User: How does a small helical binder grip a surface where leucines and phenylalanines lie among polar and charged side chains? The target is a bacterial response regulator, and the binder has 65 residues.

Target: MERQACTRDEKIKQILVVDASLHNSQFLATILALEGYEVTIASCGYTAIAKIEANPPDLVLLDAILPELDGIQVARWIRYNRPNVAVMLMTENNKTATAPYPFGIRGYISKPFNFKTLLAQIESVCQLPTEKLNVGCKQVKG

Starting binder: SEEERREIARIAAQFEASYAYVREVAPKRSRRRREAAIESLDELRRRTRVERMKRAAAELMEILA

Predicted structure:
Amino acid sequence: MERQACTRDEKIKQILVVDASLHNSQFLATILALEGYEVTIASCGYTAIAKIEANPPDLVLLDAILPELDGIQVARWIRYNRPNVAVMLMTENNKTATAPYPFGIRGYISKPFNFKTLLAQIESVCQLPTEKLNVGCKQVKG
Amino acid sequence: SEEERREIARIAAQFEASYAYVREVAPKRSRRRREAAIESLDELRRRTRVERMKRAAAELMEILA
Repeated sequence: MERQACTRDEKIKQILVVDASLHNSQFLATILALEGYEVTIASCGYTAIAKIEANPPDLVLLDAILPELDGIQVARWIRYNRPNVAVMLMTENNKTATAPYPFGIRGYISKPFNFKTLLAQIESVCQLPTEKLNVGCKQVKG
Repeated sequence: SEEERREIARIAAQFEASYAYVREVAPKRSRRRREAAIESLDELRRRTRVERMKRAAAELMEILA
């Protein structure tokens, strides 16, 4: 998010956790709520999309493997329908973190969760690098 | 099974990490949030233990059948 006359919220406040595992969802929701975030949960991609349409969150923590509609397909939908919603993909802790990030995904979160690392990653997402320019917003001058 | 063993270990490690995190940040967070976090983890842990015991009993019954 860019700081200028048409300002945006810089802080993530509302997070949607999308994971079919009740354990993963509860661990995340518990820690994120402790840190003051508003947290909602979806256990599949279609429910996630419905929730995003009804109440767009600031950030989606999105499991790569979901029943029916997988996480990459959800990220694609978000990119084209709600591009201001940030997405981080959750995956097994191995070598996938170095792959290119399709559909503007901001990064990868490893499982099992290291909460200090995860929270730092979430804070870094507040720096939004998104395309800003279909409207004529002025640059901040130095 | 090996898959089950890995899943059990992953969940156990995540419980440990979750409790450790709550304990570490406890002085910096409101009492209400802290207590809610612990209660949530305790409830999840209780459910997990029950589910494992039920699964183990069901597997034994299948072997004995």

Expert: It has to cover the greasy groups without burying charges that lack partners. Every structure and binding outcome here is computed, not measured.

User: In the first trial, does p.Tyr21Glu/p.Val22Ile tend to improve or spoil predicted binding?

Expert: It spoils it badly, leaving no reliable pose. Tyr21, in the binder's first helix, lies against target Ile31, Leu34, Phe115, Lys116 and Leu119 and hydrogen-bonds to Glu35, while binder Val22 touches target Leu34. Glutamate probably suits that largely nonpolar patch poorly, though both substitutions may contribute.

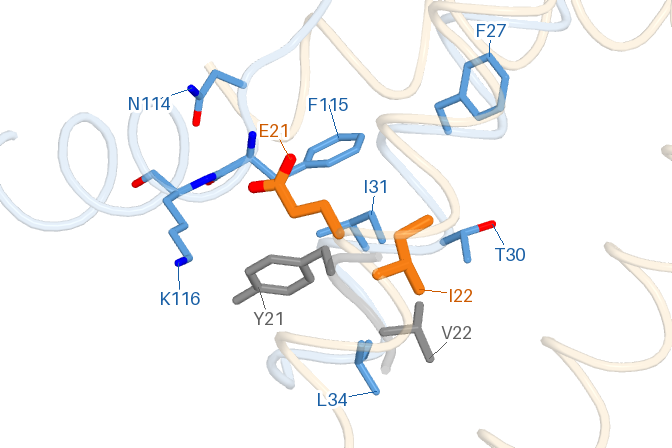
The p.Tyr21Glu/p.Val22Ile variant on the earlier pose near target Ile31, Leu34 and Phe115, with old side chains gray, new ones orange and target residues blue. Each close-up shows one of several predicted models, with close polar atoms joined by dashes; the text counts only contacts that most of the models share.

User: Does p.Ala17Arg retain, exceed or fall short of the running best's predicted binding?

Expert: It retains it. In the first helix, alanine grazes target Phe115, whereas arginine reaches Pro112 without evident benefit. The starting design stays.

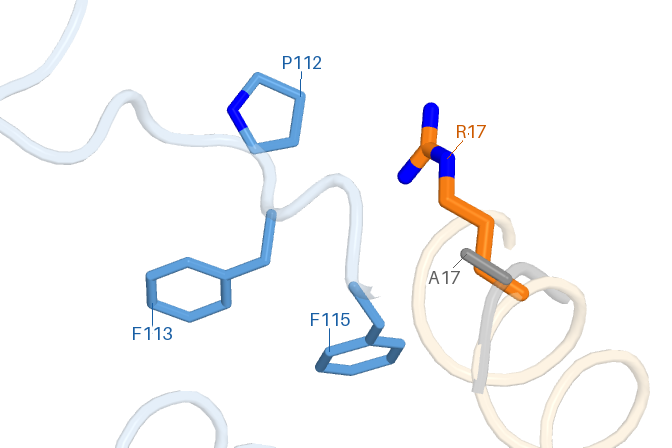
Substitution p.Ala17Arg beside target Pro112, Phe113 and Phe115.

User: Which way does predicted binding move with p.Gln14Glu/p.Ser18Asp?

Expert: Sharply downward, with no dependable pose. Both first-helix residues touch target Phe27; Ser18 also meets Phe115, and Gln14 hydrogen-bonds to the Phe113 backbone. Two carboxylates would probably be costly to strip of water among those rings.

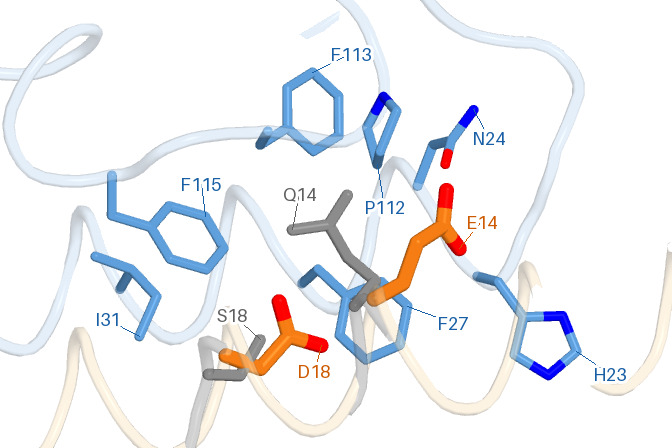
The p.Gln14Glu/p.Ser18Asp variant on the earlier pose, near target Phe27, Phe113 and Phe115.

User: Imagine a binder differing only by p.Ala17Ile/p.Arg29Ile. How does its predicted affinity compare?

Expert: It is far lower, and the placement is uncertain. Binder loop residue Arg29 rests on target Leu34 and forms a salt bridge with Glu35, which isoleucine cannot do. That may explain the drop, but a branched residue at 17 could also crowd target Phe115.

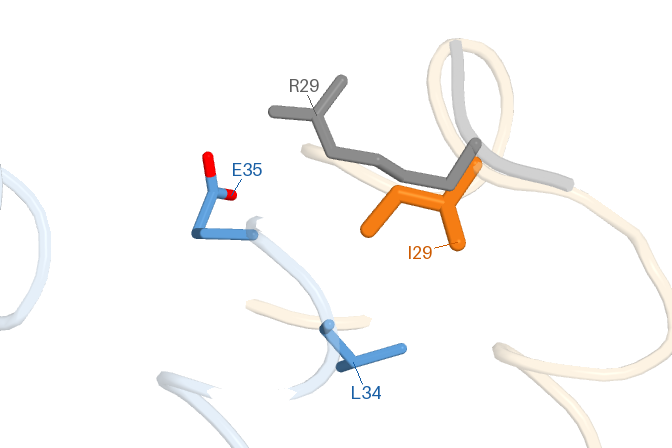
Substitution p.Arg29Ile beside target Leu34 and Glu35.

User: Any predicted binding penalty from p.Gln14Phe?

Expert: Yes, a large one, with no convincing pose. Phenylalanine gives up glutamine's hydrogen bond to the target Phe113 backbone and adds bulk beside Phe27. Aromatic neighbours apparently do not guarantee room for another ring.

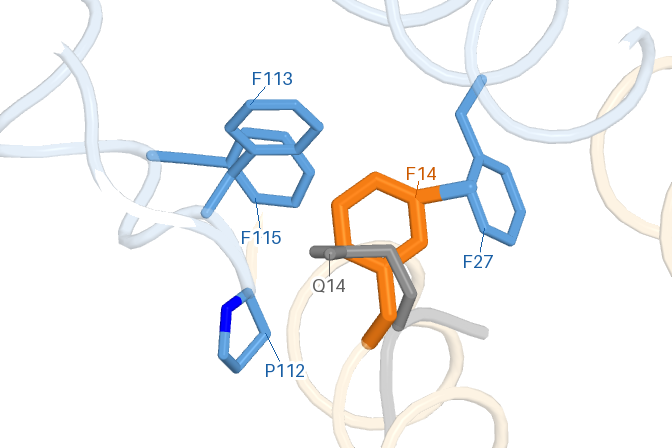
Substitution p.Gln14Phe near target Phe27, Phe113 and Phe115.

User: Could p.Arg33Gln boost predicted binding?

Expert: Yes, it likely does, and it becomes the running best. This second-helix position trades contact with target Leu34 for Gly36. Binder Arg29 gains a hydrogen bond to the target Leu34 backbone, and Met53 reaches target His23, while some other contacts lapse. The gain may reflect a resettling of the interface more than glutamine itself.

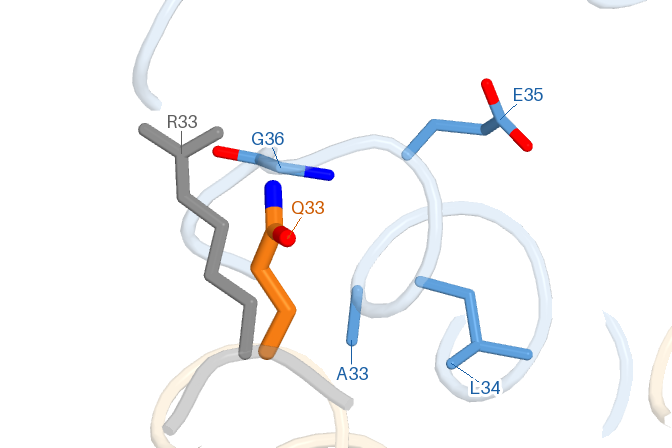
Substitution p.Arg33Gln near target Leu34 and Gly36, with the old binder laid onto the new pose.

User: With Gln33 carried forward, does p.Thr48Asp improve or spoil predicted binding?

Expert: It spoils it considerably. In the loop after the second helix, aspartate keeps threonine's hydrogen bond to target His23 and adds packing there. Contacts elsewhere come and go, including the loss of binder Gln33 on target Gly36, but they do not explain so large a drop.

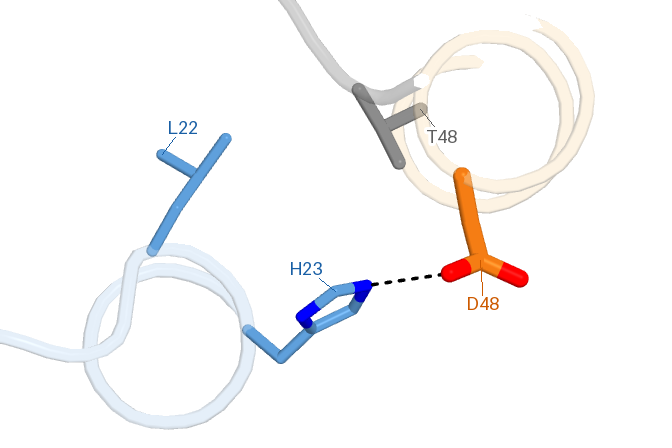
Substitution p.Thr48Asp beside target Leu22 and His23.

User: Does p.Leu41Trp/p.Thr48His retain, exceed or fall short of the running best in the predictions?

Expert: It falls far short, without a trustworthy pose. Leu41, in the binder's second helix, sits against target Thr30, and Thr48 bonds to target His23. Either new ring might be too bulky for its place.

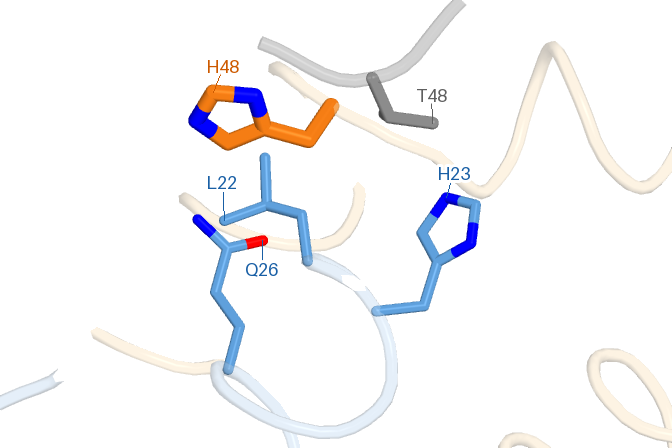
Substitution p.Thr48His near target Leu22, His23 and Gln26.

User: Where does predicted binding go with p.Gln33Val/p.Ala37Glu?

Expert: Steeply down, and no pose is well supported. Binder Ala37 fits against target Thr30 and Leu34, where glutamate would plausibly bring unwelcome size and charge. Valine at 33 may also lose target Gly36, so the cause is unresolved.

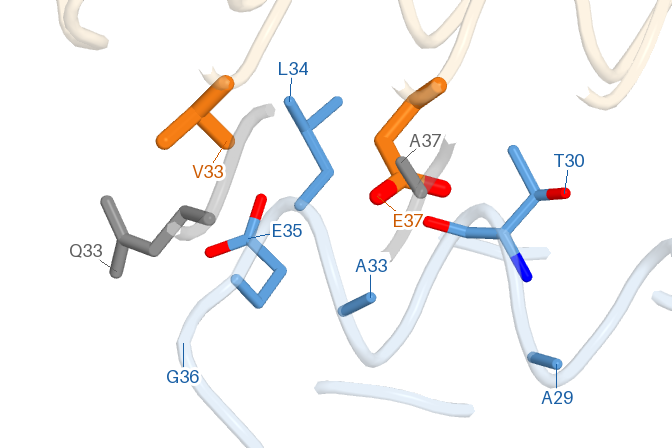
Substitutions p.Gln33Val/p.Ala37Glu near target Thr30, Leu34 and Gly36.

User: Suppose only p.Leu44Met differs from the running best. How does predicted affinity compare?

Expert: It is roughly unchanged, so leucine stays. Both side chains reach from the second helix to target His23 and Gln26, with methionine exchanging Leu22 for Phe27. A similarly sized hydrophobic residue seems to serve equally well.

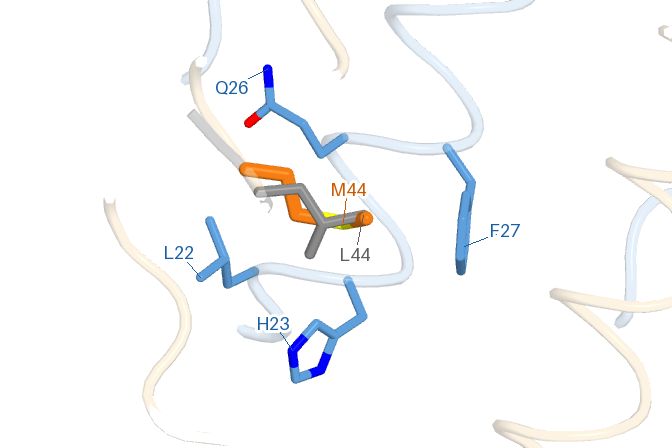
Substitution p.Leu44Met among target Leu22, His23, Gln26 and Phe27.

User: Is there a predicted penalty from p.Gln33Arg/p.Met53His?

Expert: None, and no bonus either, so neither is kept. The restored arginine touches target Leu34, Glu35 and Gly36 and bonds to the Leu34 backbone. Third-helix His53 meets target His23 as methionine does, while binder Thr48 loses its bond there. In this setting, glutamine at 33 appears dispensable.

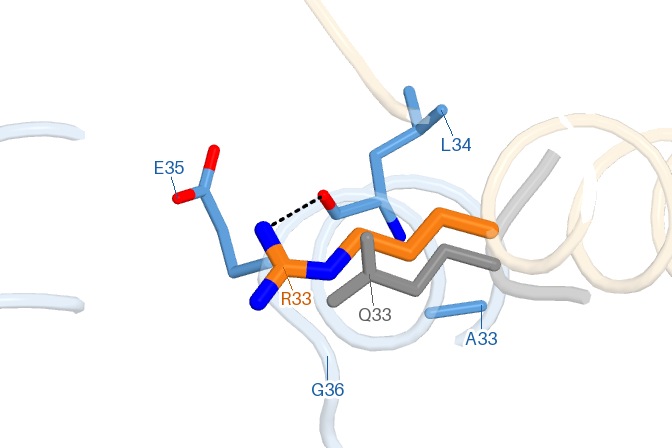
Substitution p.Gln33Arg beside target Leu34, Glu35 and Gly36.

User: Could p.Phe15Ser/p.Glu43Gln strengthen predicted binding?

Expert: No, it likely weakens it greatly. Binder Phe15 presses on target Phe27, which serine hardly reaches. In the second helix, Glu43 touches target Gln26, but glutamine finds no lasting partner. Losing the aromatic contact is a plausible cause, though this trial cannot separate the two.

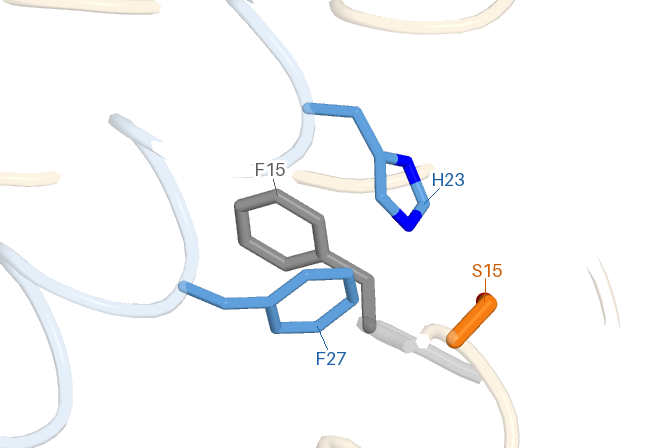
Substitution p.Phe15Ser near target His23 and Phe27, with the old binder laid onto the new pose.

User: Does p.Ser18Leu/p.Thr48Asp tend to help or harm predicted binding?

Expert: It helps, and both substitutions enter the running best. Serine only brushes target Phe27 and Phe115, whereas leucine nestles against both and Thr30. Binder Tyr21 regains target Leu34, and Asp48 again bonds to target His23. Since p.Thr48Asp alone fares much worse, the gain probably depends on leucine filling a hydrophobic gap.

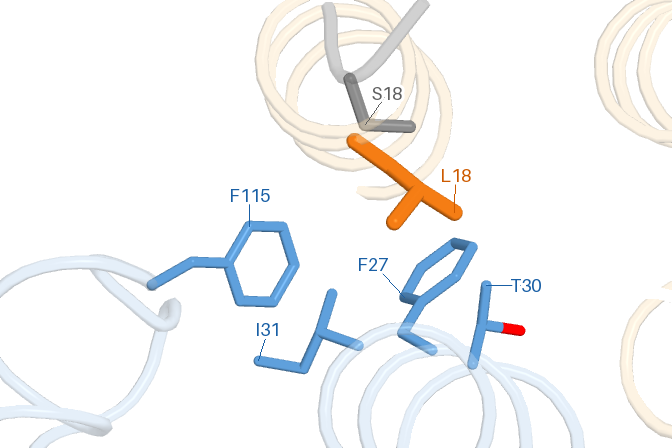
Substitution p.Ser18Leu among target Phe27, Thr30 and Phe115.

User: Does p.Leu44Ser/p.Asp48Gln match, exceed or fall short of this running best's predicted binding?

Expert: It falls well short, with no credible pose. Binder Leu44 now spans target Leu22, His23, Gln26 and Phe27, too much surface for serine to cover. Glutamine at 48 may also disturb the bond to target His23.

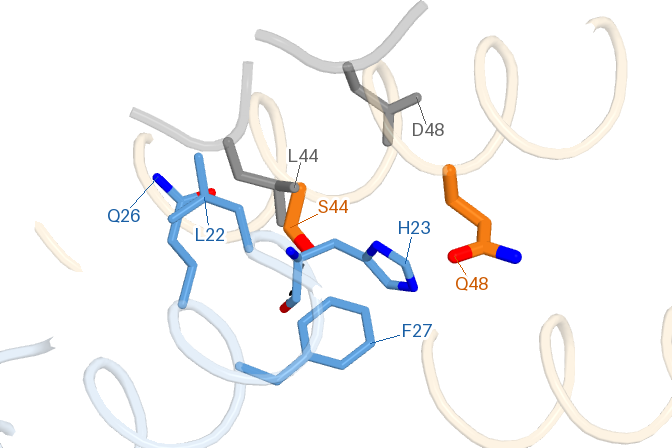
Substitutions p.Leu44Ser/p.Asp48Gln near target Leu22, His23, Gln26 and Phe27.

User: In which direction does p.Tyr21Ile move predicted binding?

Expert: Far downward, leaving the pose in doubt. Tyrosine covers target Ile31, Leu34 and Leu119 while bonding to Glu35. Isoleucine is hydrophobic but shorter and lacks a hydroxyl, suggesting that the ring's reach, its polar tip or both matter.

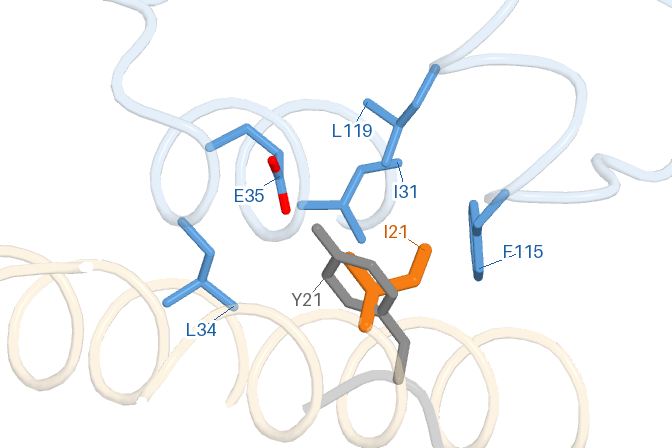
The p.Tyr21Ile variant on the earlier pose, near target Ile31, Leu34, Glu35 and Leu119.

User: Picture the running best with p.Leu18Phe/p.Ser40Asp. How does predicted affinity compare?

Expert: It is much lower, and neither is kept. Phe18 still meets target Phe27 and Phe115 but swaps Thr30 for Ile31. In the second helix, Asp40 loses serine's contact with target Ala29. An oversized ring or an unpartnered charge could be responsible.

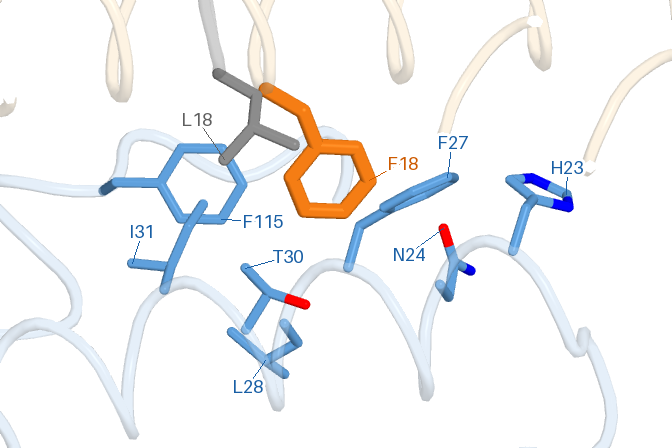
Substitution p.Leu18Phe among target Phe27, Thr30, Ile31 and Phe115.

User: Which design is best overall?

Expert: The one carrying p.Ser18Leu/p.Arg33Gln/p.Thr48Asp. It is predicted to bind far better than the start, with a confidently modelled interface.

Final binder: SEEERREIARIAAQFEALYAYVREVAPKRSRRQREAAIESLDELRRRDRVERMKRAAAELMEILA

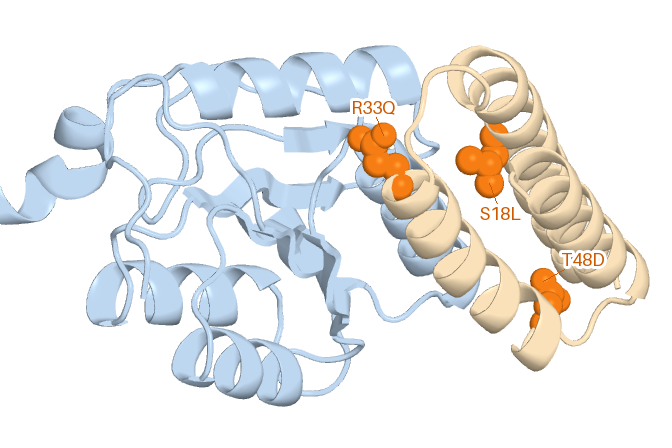
The final complex, with the target pale blue, the binder pale orange and side chains differing from the start as orange spheres.

User: What does this target want from a binder?

Expert: The predictions favor fitted hydrophobic packing bordered by polar contacts. Around target Phe27 and Phe115, that means binder Leu18 and Phe15, with Gln14 bonding to the target Phe113 backbone. Binder Tyr21 covers target Ile31, Leu34 and Leu119, and joins Arg29 in engaging target Glu35.

On the binder's second helix, they favor a small residue at 37, leucine at 41, and leucine or methionine at 44. Glutamine at 33 helps, though arginine can match it alongside His53. Position 48 bonds to target His23, but aspartate there fares well only with Leu18.

They disfavor phenylalanine at 14 and isoleucine at 21. On weaker evidence from paired substitutions, they also argue against acids at 14, 18, 21, 37 or 40, rings at 18, 41 or 48, losing Arg29, and shrinking Phe15 or Leu44 to serine.